The target was UPF0235 protein D6749_13015, from Chloroflexota.

Target sequence: MNRKLEQFNITDRRHGAAFAVRIVTRAPRNEVVGIQEDGCVKIRLTASPAEGQANIALIKFLSARLGVPEGALEIVAGQDRRDKMVSVEGMSVEEVEARLQPDEGAVDDDSE

Starting binder sequence: SLENMSPLERGPVEWAKIMVEEFEKAKKKAKTEEELKEARKIVLEKMVKILSDEQFEELKKLLQ

This is the structural model for those sequences.
Amino acid sequence: MNRKLEQFNITDRRHGAAFAVRIVTRAPRNEVVGIQEDGCVKIRLTASPAEGQANIALIKFLSARLGVPEGALEIVAGQDRRDKMVSVEGMSVEEVEARLQPDEGAVDDDSE
Amino acid sequence: SLENMSPLERGPVEWAKIMVEEFEKAKKKAKTEEELKEARKIVLEKMVKILSDEQFEELKKLLQ
Repeated sequence: MNRKLEQFNITDRRHGAAFAVRIVTRAPRNEVVGIQEDGCVKIRLTASPAEGQANIALIKFLSARLGVPEGALEIVAGQDRRDKMVSVEGMSVEEVEARLQPDEGAVDDDSE
Repeated sequence: SLENMSPLERGPVEWAKIMVEEFEKAKKKAKTEEELKEARKIVLEKMVKILSDEQFEELKKLLQ
């Protein structure tokens, strides 16, 4: 087992930041709500809850917000869930946090 | 320490904790070394893109 795990080498490793998101679909607008106690960034998306649509919308939103091409982003876990793990190439976690601050007027009042 | 960690860094750590819990369940059910190796592989494949190098080495130690 360890030898196969050693074959999970540097080419498979994270090349930037990874962060958790929690999505709320069918929202009135795309917006960042804030970072939750568990470290997830809560994000509202207008997209349908169908995971294919929500995932596409999430990547487009993050691309615009972080200022990176969509190809620099990947949903690495949670593709079928509201809680997802996203990786971004070429950006530190501090840079991501700075760019994912709450939008003005966003209120954390979802009951979902 | 979690106290000195950026809020966003907590997300990968929480996911790692969940994965270790799932591994421990699979370990209790495993009847062969092959089943145990597969359970470890599944967790490591999920986490290799999520954790920093240091965190990933710590995870590997926890899955032994």

All structures and binding effects described here came from computation, not from experiment.

The first candidate had glutamate in place of Gly11, in the binder's first helix, where the glycine had only grazed target Ala20, Asp38, Gly39 and Met85. It scored below the starting design, which remained the working design. No reliable bound structure was predicted. A negative charge near target Asp38 may have been unfavorable in this sequence context.

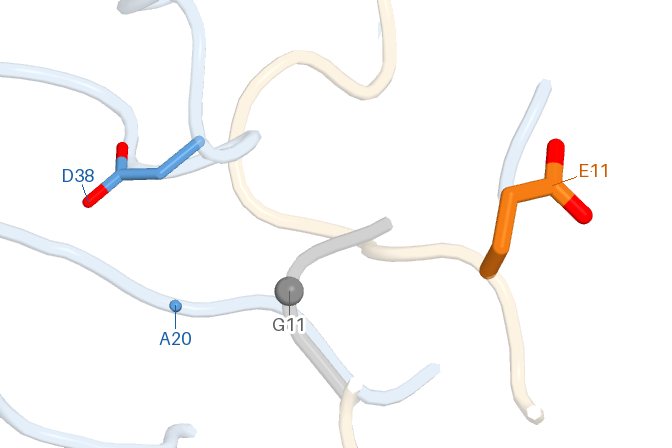
Glutamate (orange) in place of binder Gly11 (gray), overlaid on the earlier pose, with target Ala20 and Asp38 in blue. Only one of the repeated predictions is pictured each time, with dashes for its possible hydrogen bonds; the discussion ignores those that don't recur across predictions.

Next came isoleucine in place of Arg40, a residue of the binder's second helix with no consistent target contact. Computed binding went down, and the change was dropped. The model could not place this binder with confidence, and the contacts offered no explanation.

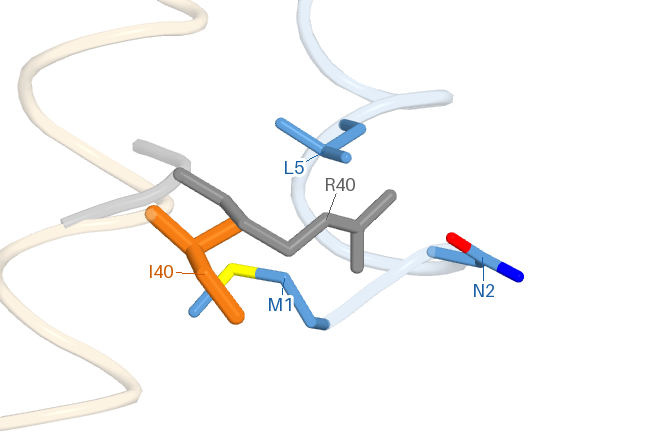
Isoleucine in place of binder Arg40, overlaid on the earlier pose, with target Met1, Asn2 and Leu5.

Leucine was tried in place of Pro7, which began the binder's first helix and rested against target Ile35 and Glu97. This candidate underperformed the working design in silico. Its binding mode was uncertain. Proline suits the first turn of a helix, so its rigidity may have helped position the neighboring interface residues.

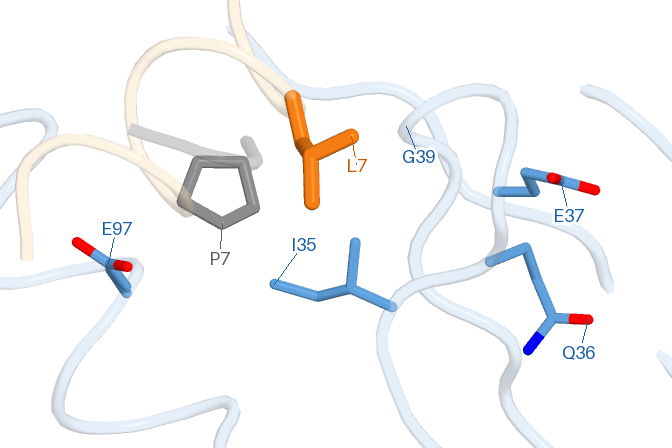
Leucine in place of binder Pro7, with target Ile35, Gln36, Glu37 and Glu97.

Another candidate carried tryptophan in place of Met19, farther along the binder's first helix, where methionine made no regular contact with the target. It scored far above the starting design and became the working design. Trp19 lay against target Ala77, and binder Pro12 gained contact with target Phe19. Binder Lys49 lost its salt bridge to target Glu74 and its contact with Val76, and binder Ser52 lost a backbone hydrogen bond to target Arg13. The large indole probably extended the nonpolar surface that binder Trp15, one turn away, already presented to Ala77.

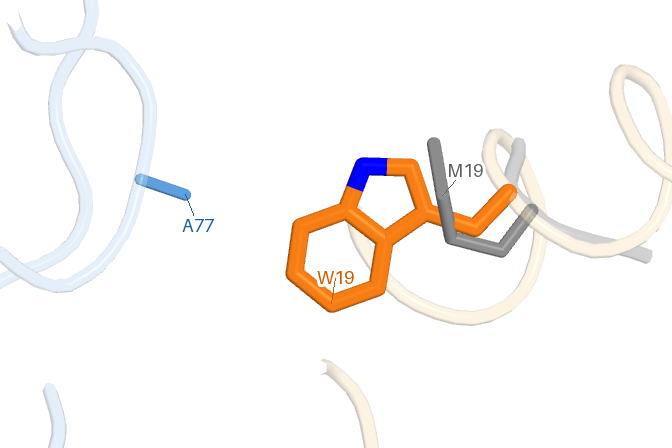
Tryptophan in place of binder Met19, with target Ala77.

Three changes were then made together: glutamate in place of Gly11, alanine in place of Val43 and threonine in place of Ser52. Gly11 still skimmed target Ala20, Asp38, Gly39 and Met85. Val43, in the second helix, had no lasting target contact, and Ser52, in the following loop, brushed target Arg14. Computed binding went up, and all three were carried forward.

Binder Glu11 settled against target Ala20, Thr52 lightly touched target Arg13, and Ala43 stayed off the interface. Binder Lys49 recovered its salt bridge to target Glu74, and both it and Ile50 gained contact with target Val76. Meanwhile binder Ser6 lost its hydrogen bond to target Glu97, and Leu8 parted from target Val93 and Val96. Since Glu11 alone had lowered the starting design's score, its effect may have depended on Trp19, or the other two changes may have supplied the gain.

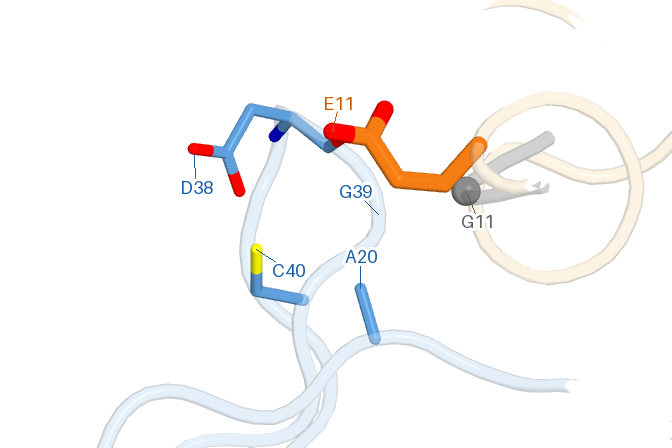
Glutamate in place of binder Gly11, with target Ala20, Asp38, Gly39 and Cys40.

The next candidate put aspartate in place of Val48, which sat near the end of the binder's second helix against target Arg13. By the model, it was far less likely to bind than the working design. No dependable complex emerged. Although aspartate can pair with arginine, this position probably needed valine's nonpolar bulk, and nearby target Asp12 could have repelled the new charge.

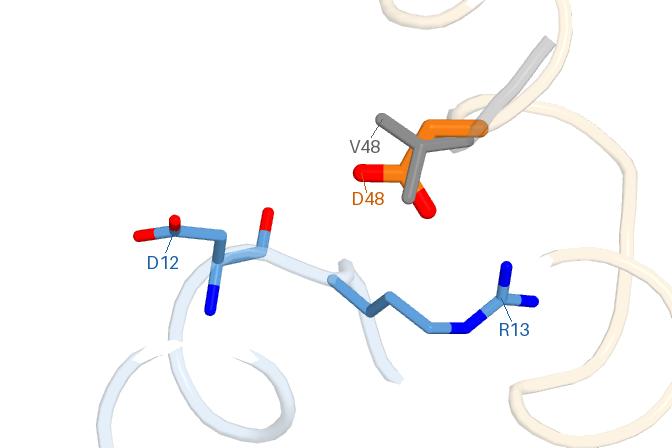
Aspartate in place of binder Val48, overlaid on the earlier pose, with target Asp12 and Arg13.

Glycine in place of Asn4 was combined with phenylalanine in place of Leu8 and serine in place of Trp15. Asn4, in the binder's opening loop, had no stable target contact. In the first helix, Leu8 met target Phe19 and Ile35, while Trp15 covered target Ala77, Asp83, Lys84 and Met85. Computed binding fell sharply, and the binder's position was left unresolved. Losing the broad tryptophan surface was a plausible cause, though the effects of the three changes could not be separated.

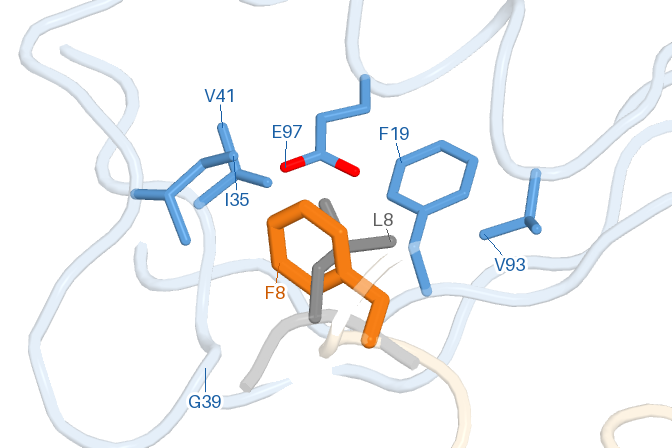
Phenylalanine in place of binder Leu8, overlaid on the earlier pose, with target Phe19, Ile35, Val41 and Val93.

In the binder's third helix, valine went in place of Phe56, which had lain against target Arg13. The candidate scored far below the working design. Val56 made only a glancing contact with target Leu5, and binder Ile50 lost its contact with target Val76. The short, branched side chain probably could not reach the arginine as the flat aromatic ring had, and valine is also less comfortable in a helix.

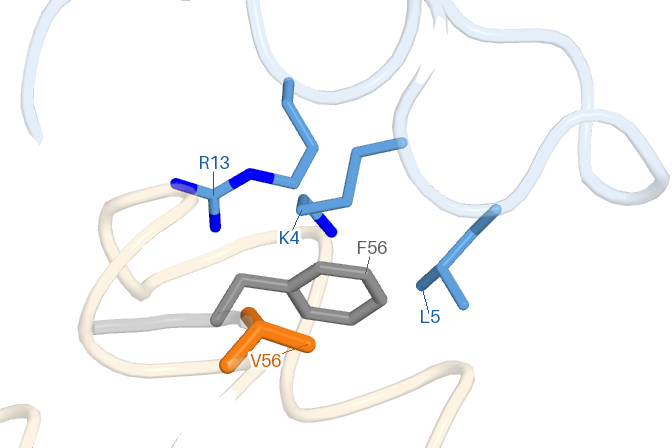
Valine in place of binder Phe56, with target Lys4, Leu5 and Arg13.

A further candidate had arginine in place of Glu11, isoleucine in place of Lys49 and alanine in place of Leu51. Glu11 had contacted target Ala20. Lys49, in the second helix, had leaned on target Val76 and formed a salt bridge with Glu74, while the loop residue Leu51 had just reached target Arg13. The combination underperformed by a wide margin in silico, with no trustworthy bound arrangement. Isoleucine could not have kept the salt bridge, but the charge reversal at position 11 or the smaller side chain at 51 may also have mattered.

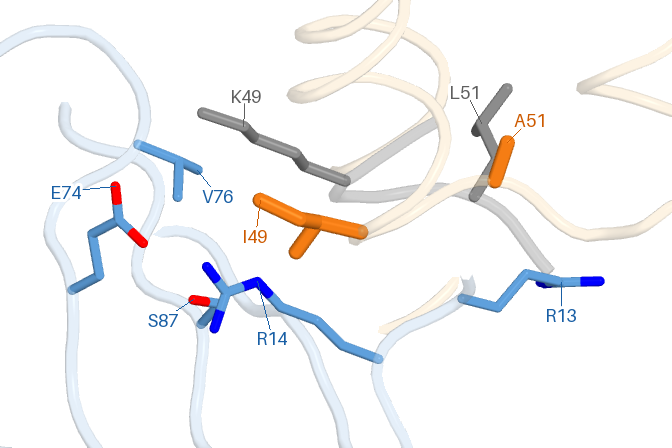
Isoleucine in place of binder Lys49 and alanine in place of Leu51, with target Arg13, Arg14, Glu74 and Val76.

Valine in place of Glu11 came with methionine in place of Trp19 and phenylalanine in place of Ile50. Glu11 had touched target Ala20 and Trp19 target Ala77, while Ile50, at the end of the second helix, nestled among target Ala18, Val76 and Met85. Computed binding dropped steeply, and the model did not settle on a complex. Undoing the favorable tryptophan change probably contributed, and phenylalanine may have been too bulky for the isoleucine's site, but neither effect was isolated here.

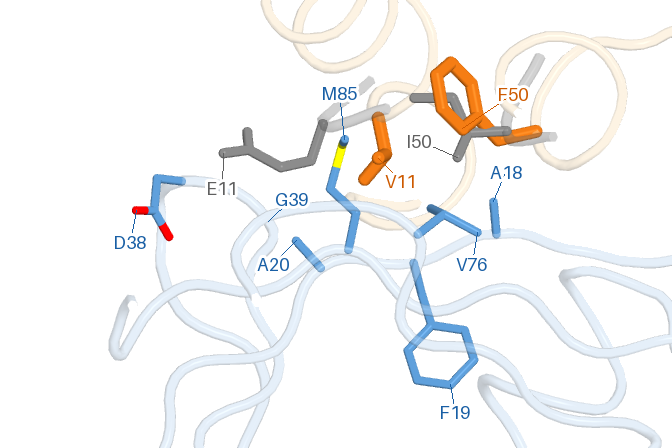
Phenylalanine in place of binder Ile50 and valine in place of Glu11, with target Ala18, Ala20, Val76 and Met85.

Lysine was then tried in place of Leu8, the first-helix residue lying against target Phe19 and Ile35. The model rated this candidate much less likely to bind, and its contacts could not be assigned reliably. The likely problem was the cost of moving a charged amino group out of water and onto a hydrophobic patch.

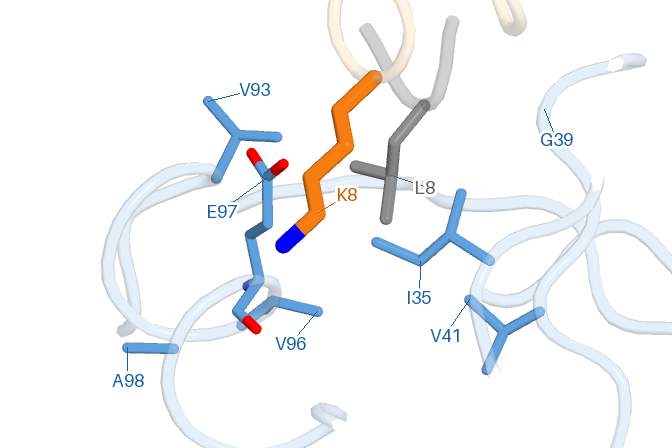
Lysine in place of binder Leu8, overlaid on the earlier pose, with target Ile35, Val41, Val93 and Val96.

The following candidate had lysine in place of Glu45, a second-helix residue with no persistent target contact in the working design. It outperformed that design in silico and replaced it. Lys45 only brushed target Phe8, but binder Lys41 gained contact with target Glu6, and binder Phe56 with target Phe8. With no new salt bridge, the benefit seemed indirect: the charge reversal may have let the target's N-terminal segment, including the acidic Glu6, lie more easily along the binder.

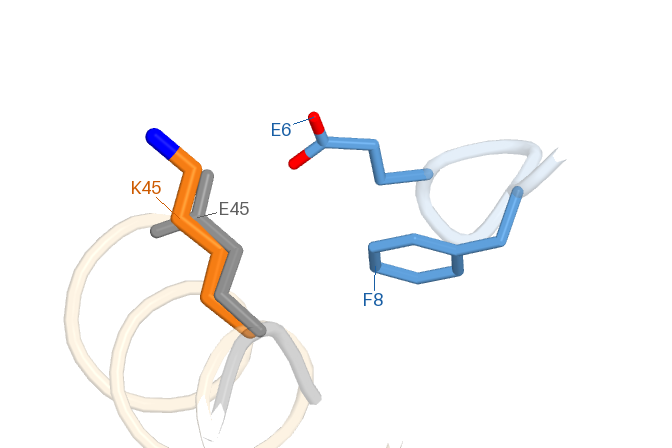
Lysine in place of binder Glu45, with target Glu6 and Phe8.

Alanine was put in place of binder Val48, which by now contacted target Phe8, Asp12 and Arg13 and shared a backbone-to-backbone hydrogen bond with Arg14. The candidate scored far below the new working design and gave no convincing docked structure. Alanine has the same backbone groups and adds no charge, so this result, alongside the aspartate one, suggested that valine's nonpolar bulk was what mattered.

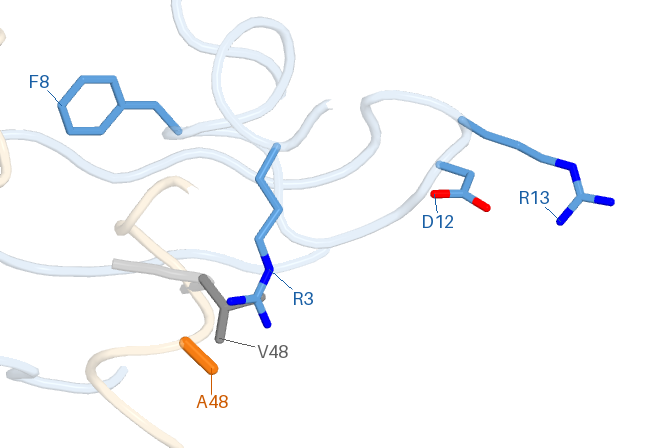
Alanine in place of binder Val48, with target Arg3, Phe8, Asp12 and Arg13.

Another change was arginine in place of Lys46, which reached from the binder's second helix to target Val76. Computed binding went down a long way, and the predicted placement was unreliable. The charge was unchanged, and the contacts did not explain so large a loss, although the broader guanidinium group may have fitted poorly.

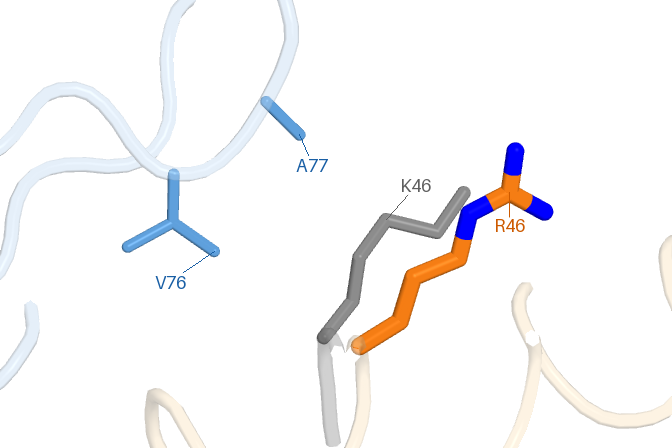
Arginine in place of binder Lys46, overlaid on the earlier pose, with target Val76 and Ala77.

Isoleucine was tested in place of Asp53, the third-helix residue that formed a salt bridge with target Arg13. This candidate greatly underperformed the working design in silico. No clear binding mode was found. A nonpolar side chain could not pair with the arginine's charge, which suggested that the salt bridge helped anchor this end of the binder.

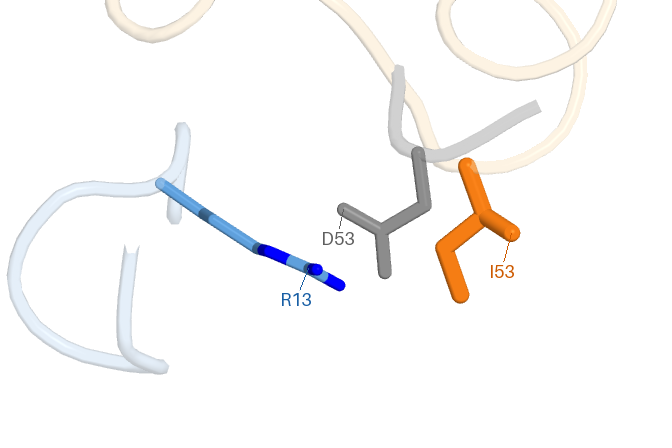
Isoleucine in place of binder Asp53, overlaid on the earlier pose, with target Arg13.

Glutamine in place of Lys17 and proline in place of Glu33 were tried together with alanine in place of Val48. Lys17 and Glu33, in the first and second helices, had no sustained target contact, whereas Val48 engaged target Phe8, Asp12, Arg13 and the backbone of Arg14. By the model, binding became far less likely, and the complex was poorly defined. Ala48 had produced a large drop by itself and could have accounted for this one.

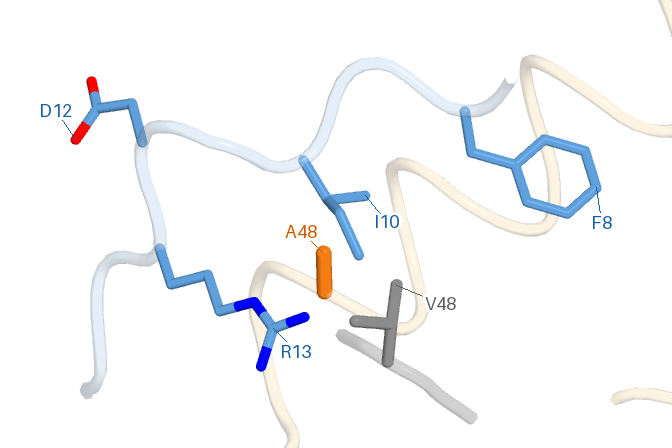
Alanine in place of binder Val48, with target Phe8, Ile10, Asp12 and Arg13.

One candidate combined threonine in place of Ser6, arginine in place of Lys49 and histidine in place of Gln64. Ser6, in the opening loop, had faint contact with target Glu97, as did the C-terminal Gln64 with target Leu5. Lys49 lay across target Val76 and Glu74, forming a salt bridge with the latter. The candidate scored far below the working design and could not be positioned with any certainty. Arginine could in principle have kept the salt bridge, so its shape, or either accompanying change, may have been responsible.

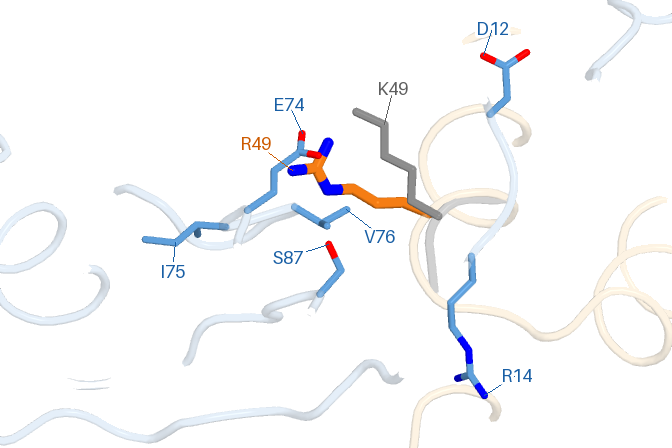
Arginine in place of binder Lys49, overlaid on the earlier pose, with target Arg14, Glu74, Val76 and Ser87.

Alanine in place of Glu11 was joined by valine in place of Pro12 and proline in place of Glu33. In the first helix, Glu11 had rested on target Ala20 and Pro12 on target Ala18 and Met85, while Glu33 lay outside the interface. Computed binding went down, and the changes were not kept.

Ala11 contacted target Gly39, Val12 kept the proline's partners, and Pro33 stayed clear of the target. Binder Leu8 gained contact with target Val93 and Glu97, Lys45 sat more firmly against target Phe8, and Glu9 was no longer close to the like charge of target Glu94. However, binder Arg40 lost contact with target Leu5, and Lys49 fitted less closely against target Glu74. These mixed shifts did not clearly explain the decline or single out one change.

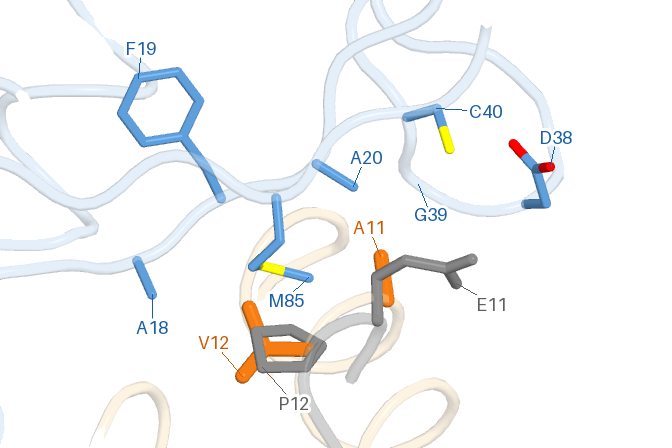
Alanine in place of binder Glu11 and valine in place of Pro12, with target Ala18, Ala20, Gly39 and Met85.

The best design overall carried glutamate in place of Gly11, tryptophan in place of Met19, alanine in place of Val43, lysine in place of Glu45 and threonine in place of Ser52. It scored far above the starting design, and its interface was predicted with confidence.

Final binder sequence: SLENMSPLEREPVEWAKIWVEEFEKAKKKAKTEEELKEARKIALKKMVKILTDEQFEELKKLLQ

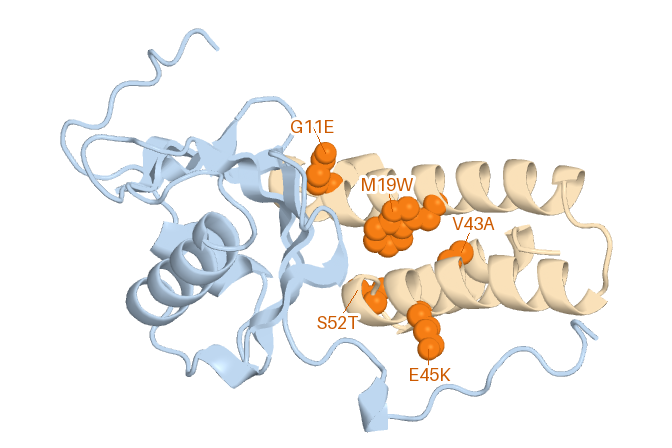
The whole final complex, with the target pale blue, the binder pale orange and the side chains that differ from the start as orange spheres.

The predictions favored a binder that covered the target's strands with nonpolar side chains: Leu8 against target Phe19 and Ile35, Pro12 and Ile50 around target Ala18 and Met85, and Trp15 and Trp19 over target Ala77. Tryptophan at position 19 gave the largest computed gain, whereas positions 12, 15 and 50 were changed only in combinations, leaving their individual needs less certain. Beside target Val76, the model preferred lysine to arginine at binder position 46, and the best design kept Lys49 paired with target Glu74.

Along the target's N-terminal segment, around Phe8 and Arg13, the predictions favored a branched nonpolar valine at binder position 48, an acidic aspartate at 53, an aromatic ring at 56, and lysine over glutamate at 45. Backbone hydrogen bonds from binder positions 48 and 50 to target Arg14 completed this site. The changes to avoid, by the model, were lysine at position 8, a smaller or acidic residue at 48, a nonpolar residue at 53 and a short side chain at 56, with lesser penalties for leucine in place of Pro7 and isoleucine in place of Arg40.